Antibody Fv variants against the Prp31 Nop domain

The target is the Nop domain of Xenopus laevis U4/U6 small nuclear ribonucleoprotein Prp31: IAPNLSIIVGASTAAKIMGIAGGLTNLSKMPACNVMLLGAQRKTLTGFSSTSVLPHTGYIYHSEIVQSLPSDLHRKAARLVSAKCTLASRVDSFHENPEGKIGYDLKEEIERKFDKWQE

The starting Fv: VH: QVQLQQSGPRLVRPSQTLSLTCAISGDSSTIGIILWSWIRQSPSRGLEWLGRTHLYSPGRNDYAVSVKSRITVNPDTSRNQFTLQLNSVTPEDTALYYCARVLYIEGTTSNYIDYWGQGTLVTVSS VL: QSALTQPASVSGSPGQSITISCTGTSSDTFRRYGVSWYQQHPDKAPKVLLYEVSKRPSGVSSRFSGSKSGNTASLTISGLQAEDQADYHCSSRIKVSQTVFGGGTKLTVL

The two are predicted to dock like this:
């Protein structure tokens, strides 16, 4: 399990991005811009595109922490959260901070920037 | 199951320091980050959050703006407790004081209080 | 002077549904931080009813439900019972480092 990553995006989103990346070690080596796009899709298997699915939006974009902001900030938030997720996944891949301290600190950094963006 | 047991004096003179202790007992299997808070309640102000600890960064406690200059919340992990100190009290600090456990929800910006202490009525009077 | 405004009192009869509102100063408050609701009987500590707008902790009756619209969060109590007579408090954050409570609502069961 990835405690520091899970604190930021939740266990569900963490599992999804680790799964599609091929594991925690692979995820930890990815640039943040690639992490941001994990899970992006373009159209349904039935051939009908869903007009509710925005292009270039992955699992992090749709996570609760990103969706907590107004929609005009979602892409900016996804970039910030993805960068912090890259850092957290590196900490977790080395089995550091199993109690989640660094994940908590990174999440607080995210939230303080969210507050600043909306001043 | 977690229990929060409060102790401390119930009468404090103006200009002195109000000091309360919250002892934590019981078994917790909650996943996530737990923080410890103090809240007070008075008829004129209702419930008023005062401050919280940080388990891993003791110098990063957060306090309500209204009391920030006078308040300290200290964890004591060796005794499984945490304390409130409020300096230079006035009669306006008379209130029912609660300690509380705050559960920080992973993956969100949300939290809530899942356990409250029994409350301690503190009177600030000559 | 609370950042969250609640009506001072509401009343209802047994079996009815009632709604208690909690209004923030910004439409973003409850989106970003959610809201939690606490029930407080006389001379007792508060007890959590809801968190994250609408989620119920284990042991809380499904008669309690929550919602939000704009800058207003709502607690709805269905099938009102005499034991529901209590004070109800909403709570949220106004920034990472600051928690606030509403002024409280006294519910009277007629």
């Amino acid at each position: 399990i990835a405690p520091n990553l899970s604190i930021i995006v939740g266990a569900s989103t963490a599992a999804k991005i680790m799964g599609i990346a091929g594991g925690l070690t692979n995820l930890s080596k990815m640039p943040a811009c690639n992490v941001m796009l994990l899970g992006a899709q373009r159209k349904t298997l039935t051939g009908f595109s869903s007009t509710s699915v925005l292009p270039h939006t992955g699992y992090i974009y749709h996570s609760e922490i990103v969706q907590s902001l107004p929609s005009d900030l979602h892409r900016k938030a996804a970039r910030l959260v993805s960068a912090k997720c890259t850092l957290a996944s590196r900490v977790d891949s080395f089995h550091e901070n199993p109690e989640g301290k660094i994940g908590y600190d990174l999440k607080e950094e995210i939230e303080r920037k969210f507050d600043k963006w909306q001043e | 199951q977690v229990q929060l047991q409060q102790s401390g004096p119930r009468l404090v003179r103006p200009s002195q320091t109000l000091s309360l202790t919250c002892a934590i007992s019981g078994d917790s299997s909650t996943i996530g980050i737990i923080l410890w808070s103090w809240i007070r309640q008075s008829p004129s102000r209702g419930l008023e959050w005062l401050g919280r600890t940080h388990l891993y960064s003791p110098g990063r406690n957060d306090y309500a703006v209204s009391v920030k200059s006078r308040i300290t919340v200290n964890p004591d992990t060796s005794r499984n407790q945490f304390t409130l100190q409020l300096n230079s009290v006035t009669p306006e600090d008379t209130a029912l004081y609660y300690c509380a456990r705050v559960l920080y929800i992973e993956g969100t910006t949300s939290n809530y209080i899942d356990y409250w202490g029994q409350g301690t009525l503190v009177t600030v009077s000559s | 002077q609370s950042a969250l405004t609640q009506p001072a009192s509401v009343s209802g009869s047994p079996g009815q549904s009632i709604t208690i509102s909690c209004t923030g100063t910004s439409s973003d408050t409850f989106r970003r931080y959610g809201v939690s609701w606490y029930q407080q009987h006389p001379d007792k500590a508060p007890k959590v009813l809801l968190y994250e707008v609408s989620k119920r902790p284990s042991g809380v009756s499904s008669r309690f439900s929550g919602s939000k619209s704009g800058n207003t969060a709502s607690l709805t109590i269905s099938g009102l019972q005499a034991e529901d007579q209590a004070d109800y408090h909403c709570s949220s954050r106004i920034k990472v480092s600051q928690t606030v409570f509403g002024g409280g609502t006294k519910l009277t069961v007629l």

The site is mostly helical. It includes the target segment around I7, the stretch from E64 to P70, and a highly charged helix running from K101 to Q118. Numbering is sequential along each chain, and binder residues are marked heavy or light. All structures and outcomes here come from computed predictions, not measurements. Each step is compared with the parent, the best design so far.

Step 1 is heavy Y104A in CDR-H3, where the tyrosine rests against the target's own Y104. The variant ranks better and becomes the parent. Alanine still touches that ring, which suggests that a methyl group is enough here and is easier to accommodate.

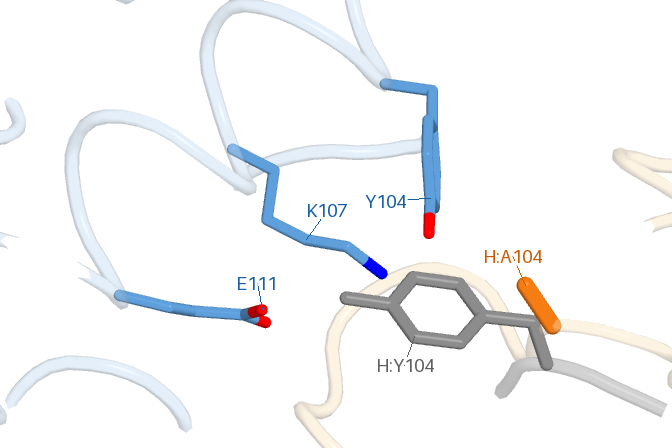
Heavy Y104A, with the old side chain gray, the new one orange, and target Y104, K107 and E111 blue. These views use one predicted model apiece and draw its polar contacts as dashes; the text goes by what most predictions agree on, which may be fewer bonds.

Step 2, heavy G107H, replaces a CDR-H3 glycine that hydrogen bonds to target I7, backbone to backbone. Predicted affinity is far lower, and glycine stays. Histidine meets target S6 and G10 instead, and the bond from the heavy I105 backbone to target K107 also disappears. The side chain probably pushes the loop out of a close fit.

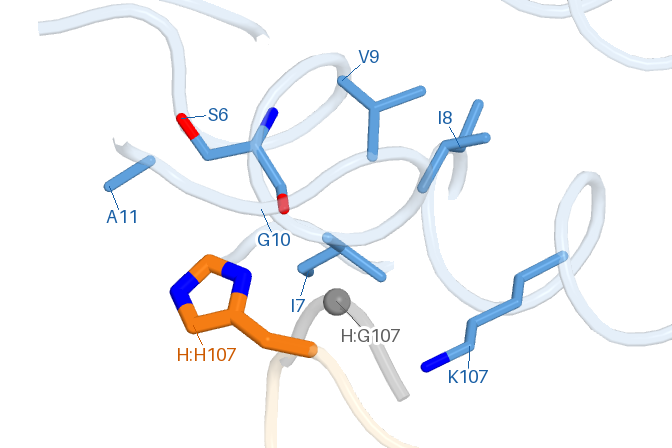
Heavy G107H with target S6 through A11 and K107.

Step 3 makes heavy E106P in the same loop, where glutamate lies against target S6 and I7. The mutation is computed to be favorable and is carried forward. Proline keeps the I7 contact, and light R31 gains one with target P70. A compact nonpolar ring may suit isoleucine better than a charged group does, and may steady the loop.

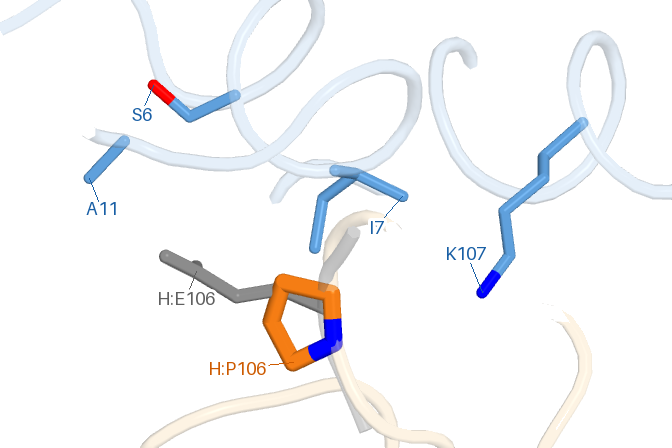
Heavy E106P near target S6, I7, A11 and K107.

Step 4, heavy H54K, changes a CDR-H2 histidine that hydrogen bonds to target E108. It ranks about the same, so the parent stands. Lysine forms salt bridges with target D105 and E108, but heavy I33 leaves target I7 and heavy L35 leaves target Y104, possibly cancelling the gain.

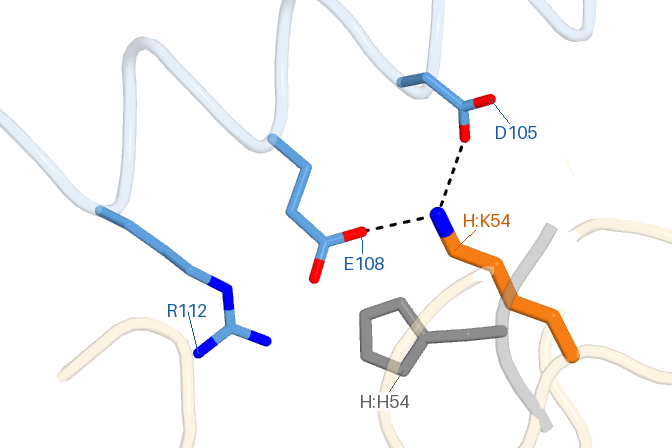
Heavy H54K with target D105, E108 and R112.

Step 5 is heavy L55V, at a CDR-H2 leucine with no consistent target contact. The predicted effect is negative, and leucine is retained. Valine grazes target K101, while contacts from heavy I33 to target I7 and from heavy T109 to target I65 are lost. Branching next to the backbone may reshape the loop.

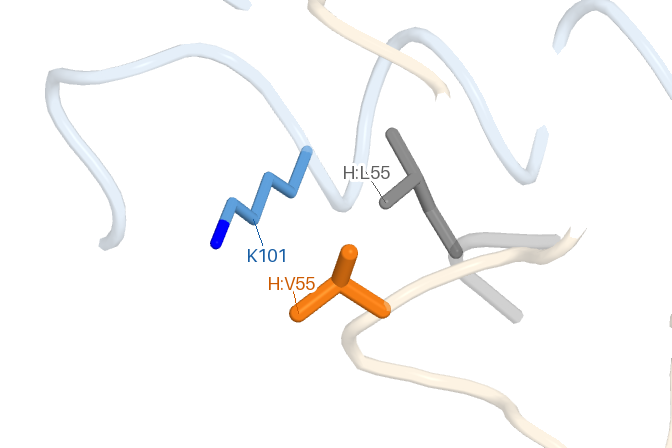
Heavy L55V near target K101, with the parent overlaid on the new pose.

Step 6, light D28F, replaces a CDR-L1 aspartate that hydrogen bonds to target Q118. The variant ranks far worse and is set aside. Phenylalanine finds no stable partner, and heavy-chain contacts shift too, with heavy A104 leaving target Y104. The bulky ring may disturb how the whole Fv sits.

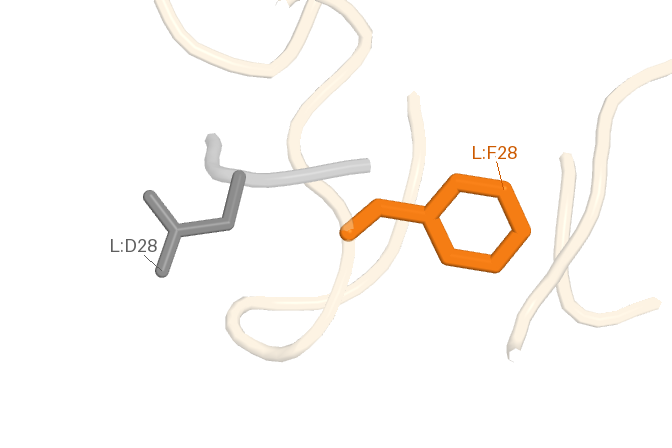
Light D28F, with the parent overlaid on the new pose and no target residue close enough to draw.

Step 7 makes heavy Y56K in CDR-H2, where tyrosine has no lasting contact with the target. Predicted affinity is lower, so tyrosine remains. Lysine just reaches target K101, and heavy T108 loses its contact with target E64. Repulsion between the lysines, or loss of the ring's support for the loop, could be responsible.

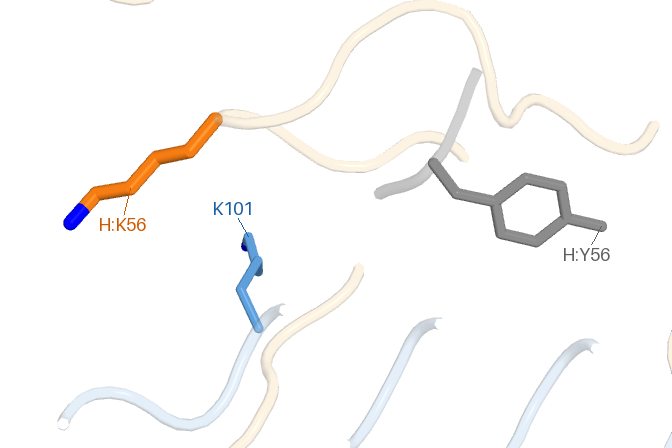
Heavy Y56K near target K101, with the parent overlaid on the new pose.

Step 8 is light V96A in CDR-L3. Valine sits against target E111 and R112, and its backbone bonds to target D115. The predicted effect is positive, and this becomes the parent. Alanine preserves those contacts, while light R32 gains packing against target S68 and D115, and heavy R60 against target D105. The smaller side chain may let neighboring loops settle closer.

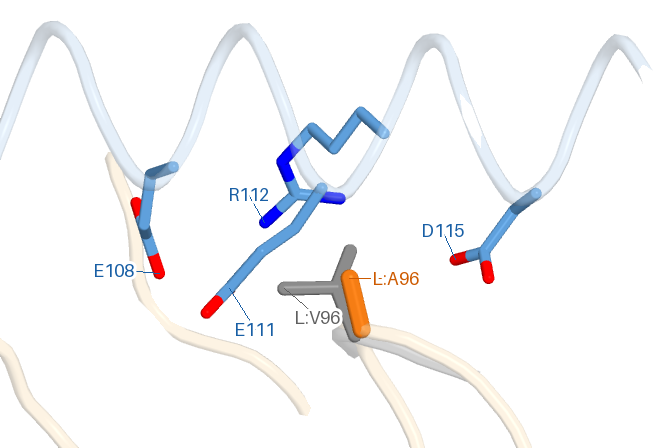
Light V96A with target E108, E111, R112 and D115.

Step 9, heavy T109H, changes a CDR-H3 threonine that touches target I65 and E111. Predicted affinity is essentially unchanged, and the parent is kept. Histidine adds hydrogen bonds to target S68, E111 and the I65 backbone, but light R32 loses its bond to the target F114 backbone. The changes may offset each other.

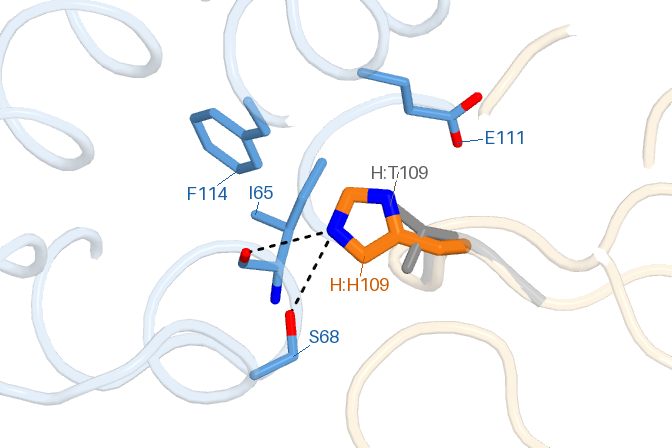
Heavy T109H among target I65, S68, E111 and F114.

Step 10 is heavy P106W, replacing the proline that lies on target I7. It is computed to be unfavorable, and proline stays. Tryptophan spreads across target P3, S6 and I7, so proline's advantage over both tryptophan and glutamate probably comes from shape or rigidity rather than contact area.

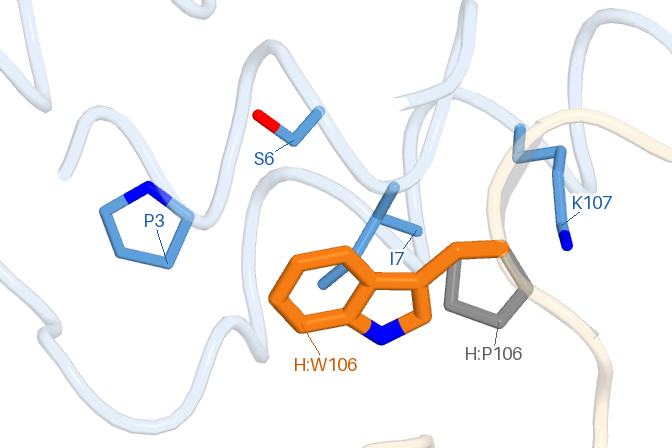
Heavy P106W with target P3, S6, I7 and K107.

Step 11, light K95H, alters a CDR-L3 lysine that only brushes target D115. The predicted effect is neutral, leaving the parent in place. Histidine makes equally marginal contact, suggesting that this side chain contributes little.

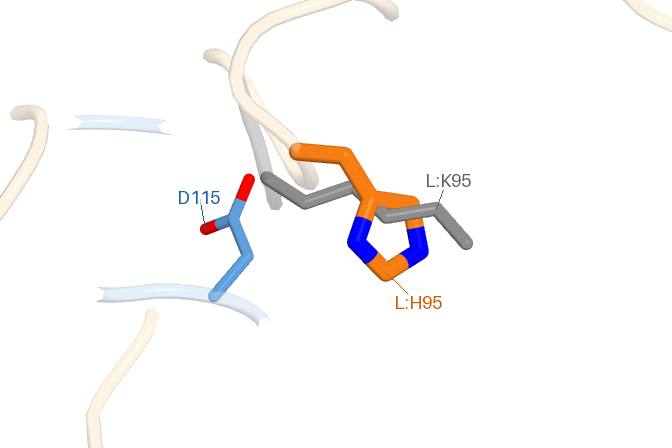
Light K95H beside target D115.

Step 12 makes heavy H54G, where histidine now contacts target Y104 as well as bonding to target E108. It ranks worse and is dropped. Glycine holds neither contact. Since lysine is tolerated here, the position seems to need a side chain that can reach and pair with E108.

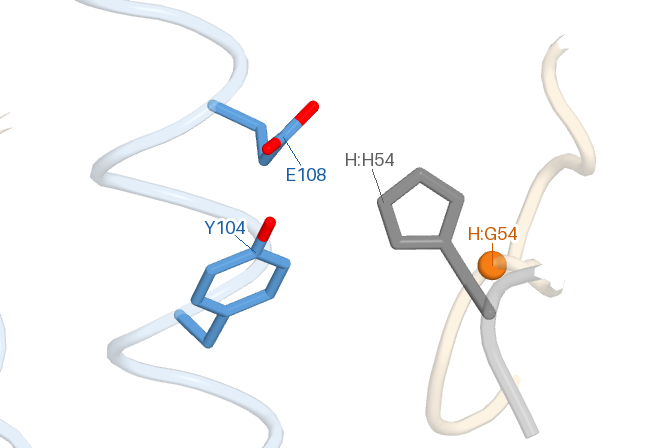
Heavy H54G with target Y104 and E108.

Step 13 is light R31N in CDR-L1. Arginine bonds to the backbone of target Q67 and L69 and rests on target S68. The variant ranks level with the parent and is not adopted. Asparagine only skims S68, so the arginine's bonds appear dispensable, perhaps because water can replace them.

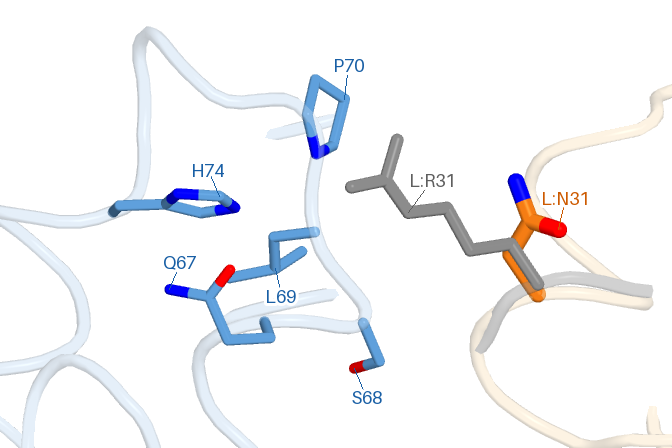
Light R31N near target Q67 through P70 and H74.

Step 14, light D28G, removes an aspartate that in this parent only grazes target P70. It is computed to be neutral, and aspartate is kept. Glycine makes no regular contact. The earlier phenylalanine penalty therefore more likely reflects added bulk than the missing acid, although the parents differ.

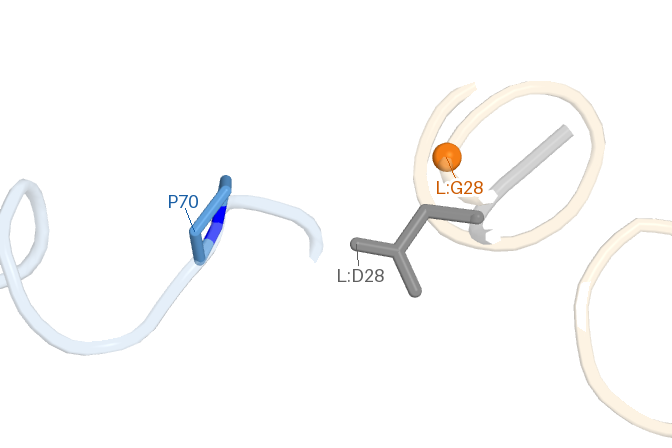
Light D28G beside target P70.

Step 15 is heavy T108S in CDR-H3, where threonine touches target E64 and its backbone bonds to target K107. Predicted affinity holds about steady, and the parent stands. Serine gives up E64 but keeps the backbone bond, so the methyl group seems to matter little.

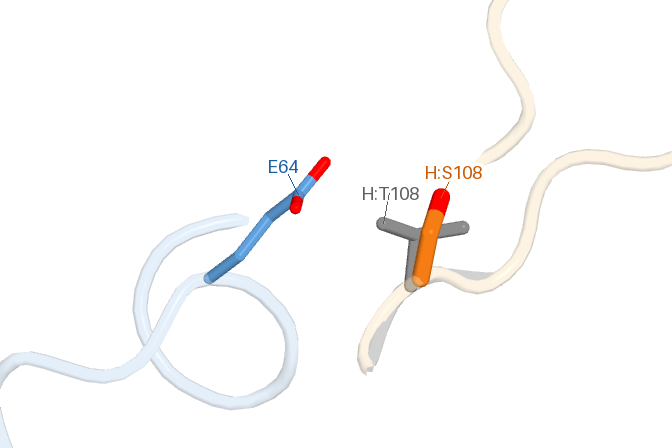
Heavy T108S beside target E64.

Step 16, light R31S, returns to the arginine that contacts target Q67, S68 and L69. It ranks about the same, and arginine remains. Serine makes only glancing contact with S68, as asparagine does, again suggesting that a short polar residue suffices.

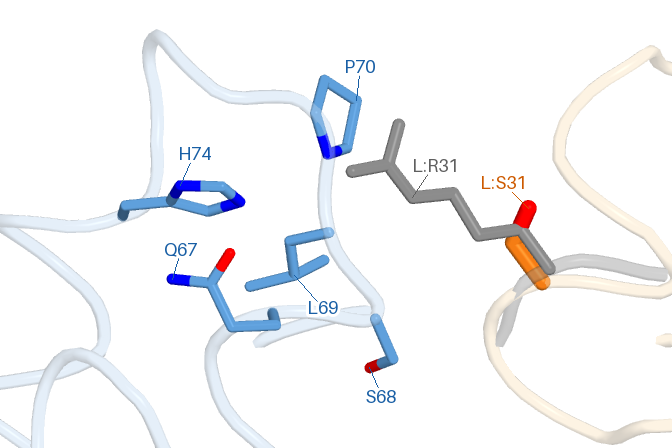
Light R31S near target Q67 through P70 and H74.

Step 17 makes light R32V in CDR-L1. Arginine forms a salt bridge with target D115, bonds to target Q118 and the F114 backbone, and touches target S68. The predicted effect is neutral, so the parent is unchanged. Valine only brushes target S68, L69, F114 and Q118, while light Y33 gains contact with target E111. The contacts do not explain why so much can be lost at no apparent cost.

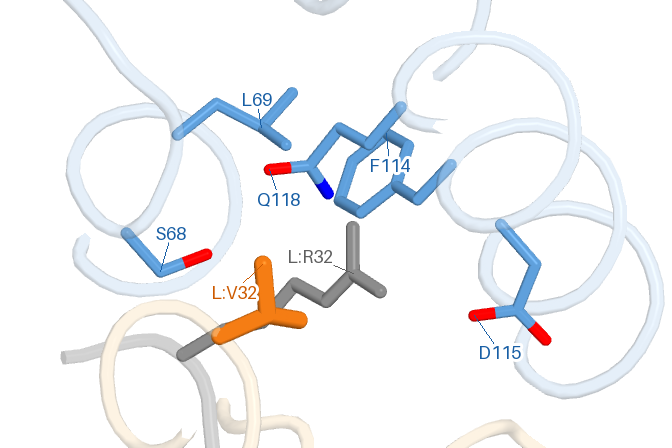
Light R32V with target S68, L69, F114, D115 and Q118.

The best design carries heavy Y104A, heavy E106P and light V96A. It ranks far better than the start, and its interface is predicted with confidence.

Its sequence: VH: QVQLQQSGPRLVRPSQTLSLTCAISGDSSTIGIILWSWIRQSPSRGLEWLGRTHLYSPGRNDYAVSVKSRITVNPDTSRNQFTLQLNSVTPEDTALYYCARVLAIPGTTSNYIDYWGQGTLVTVSS VL: QSALTQPASVSGSPGQSITISCTGTSSDTFRRYGVSWYQQHPDKAPKVLLYEVSKRPSGVSSRFSGSKSGNTASLTISGLQAEDQADYHCSSRIKASQTVFGGGTKLTVL

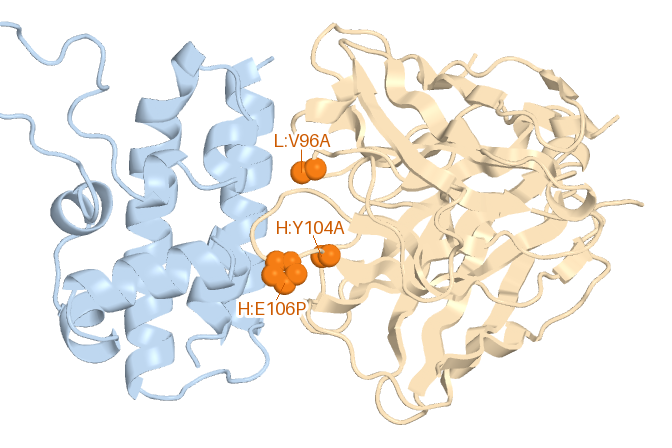
The whole final complex, with the target pale blue, the binder pale orange, and side chains that differ from the start as orange spheres.

The predictions favor a compact CDR-H3 whose backbone lies close to target I7 and K107, with alanine at heavy 104, proline at heavy 106 and glycine at heavy 107. Alanine is also preferred to valine at light 96, against target E111 and R112. Heavy 54 appears to need a polar or basic side chain that reaches target E108. In the model, heavy I33 and L35 give target Y104 nonpolar cover, while heavy R52, heavy R60 and light R93 pair with target E108, D105 and E111 respectively, though none of these binder positions is varied here.

The predictions disfavor bulky rings at heavy 104, 106 and 107 and at light 28. They also argue for keeping heavy L55 and Y56, despite their lack of direct contact. Light 31, 32 and 95 and heavy 108 and 109 tolerate the substitutions tried, without benefit. On this surface, a close fit of small residues appears to do more for predicted affinity than extra hydrogen bonds or salt bridges.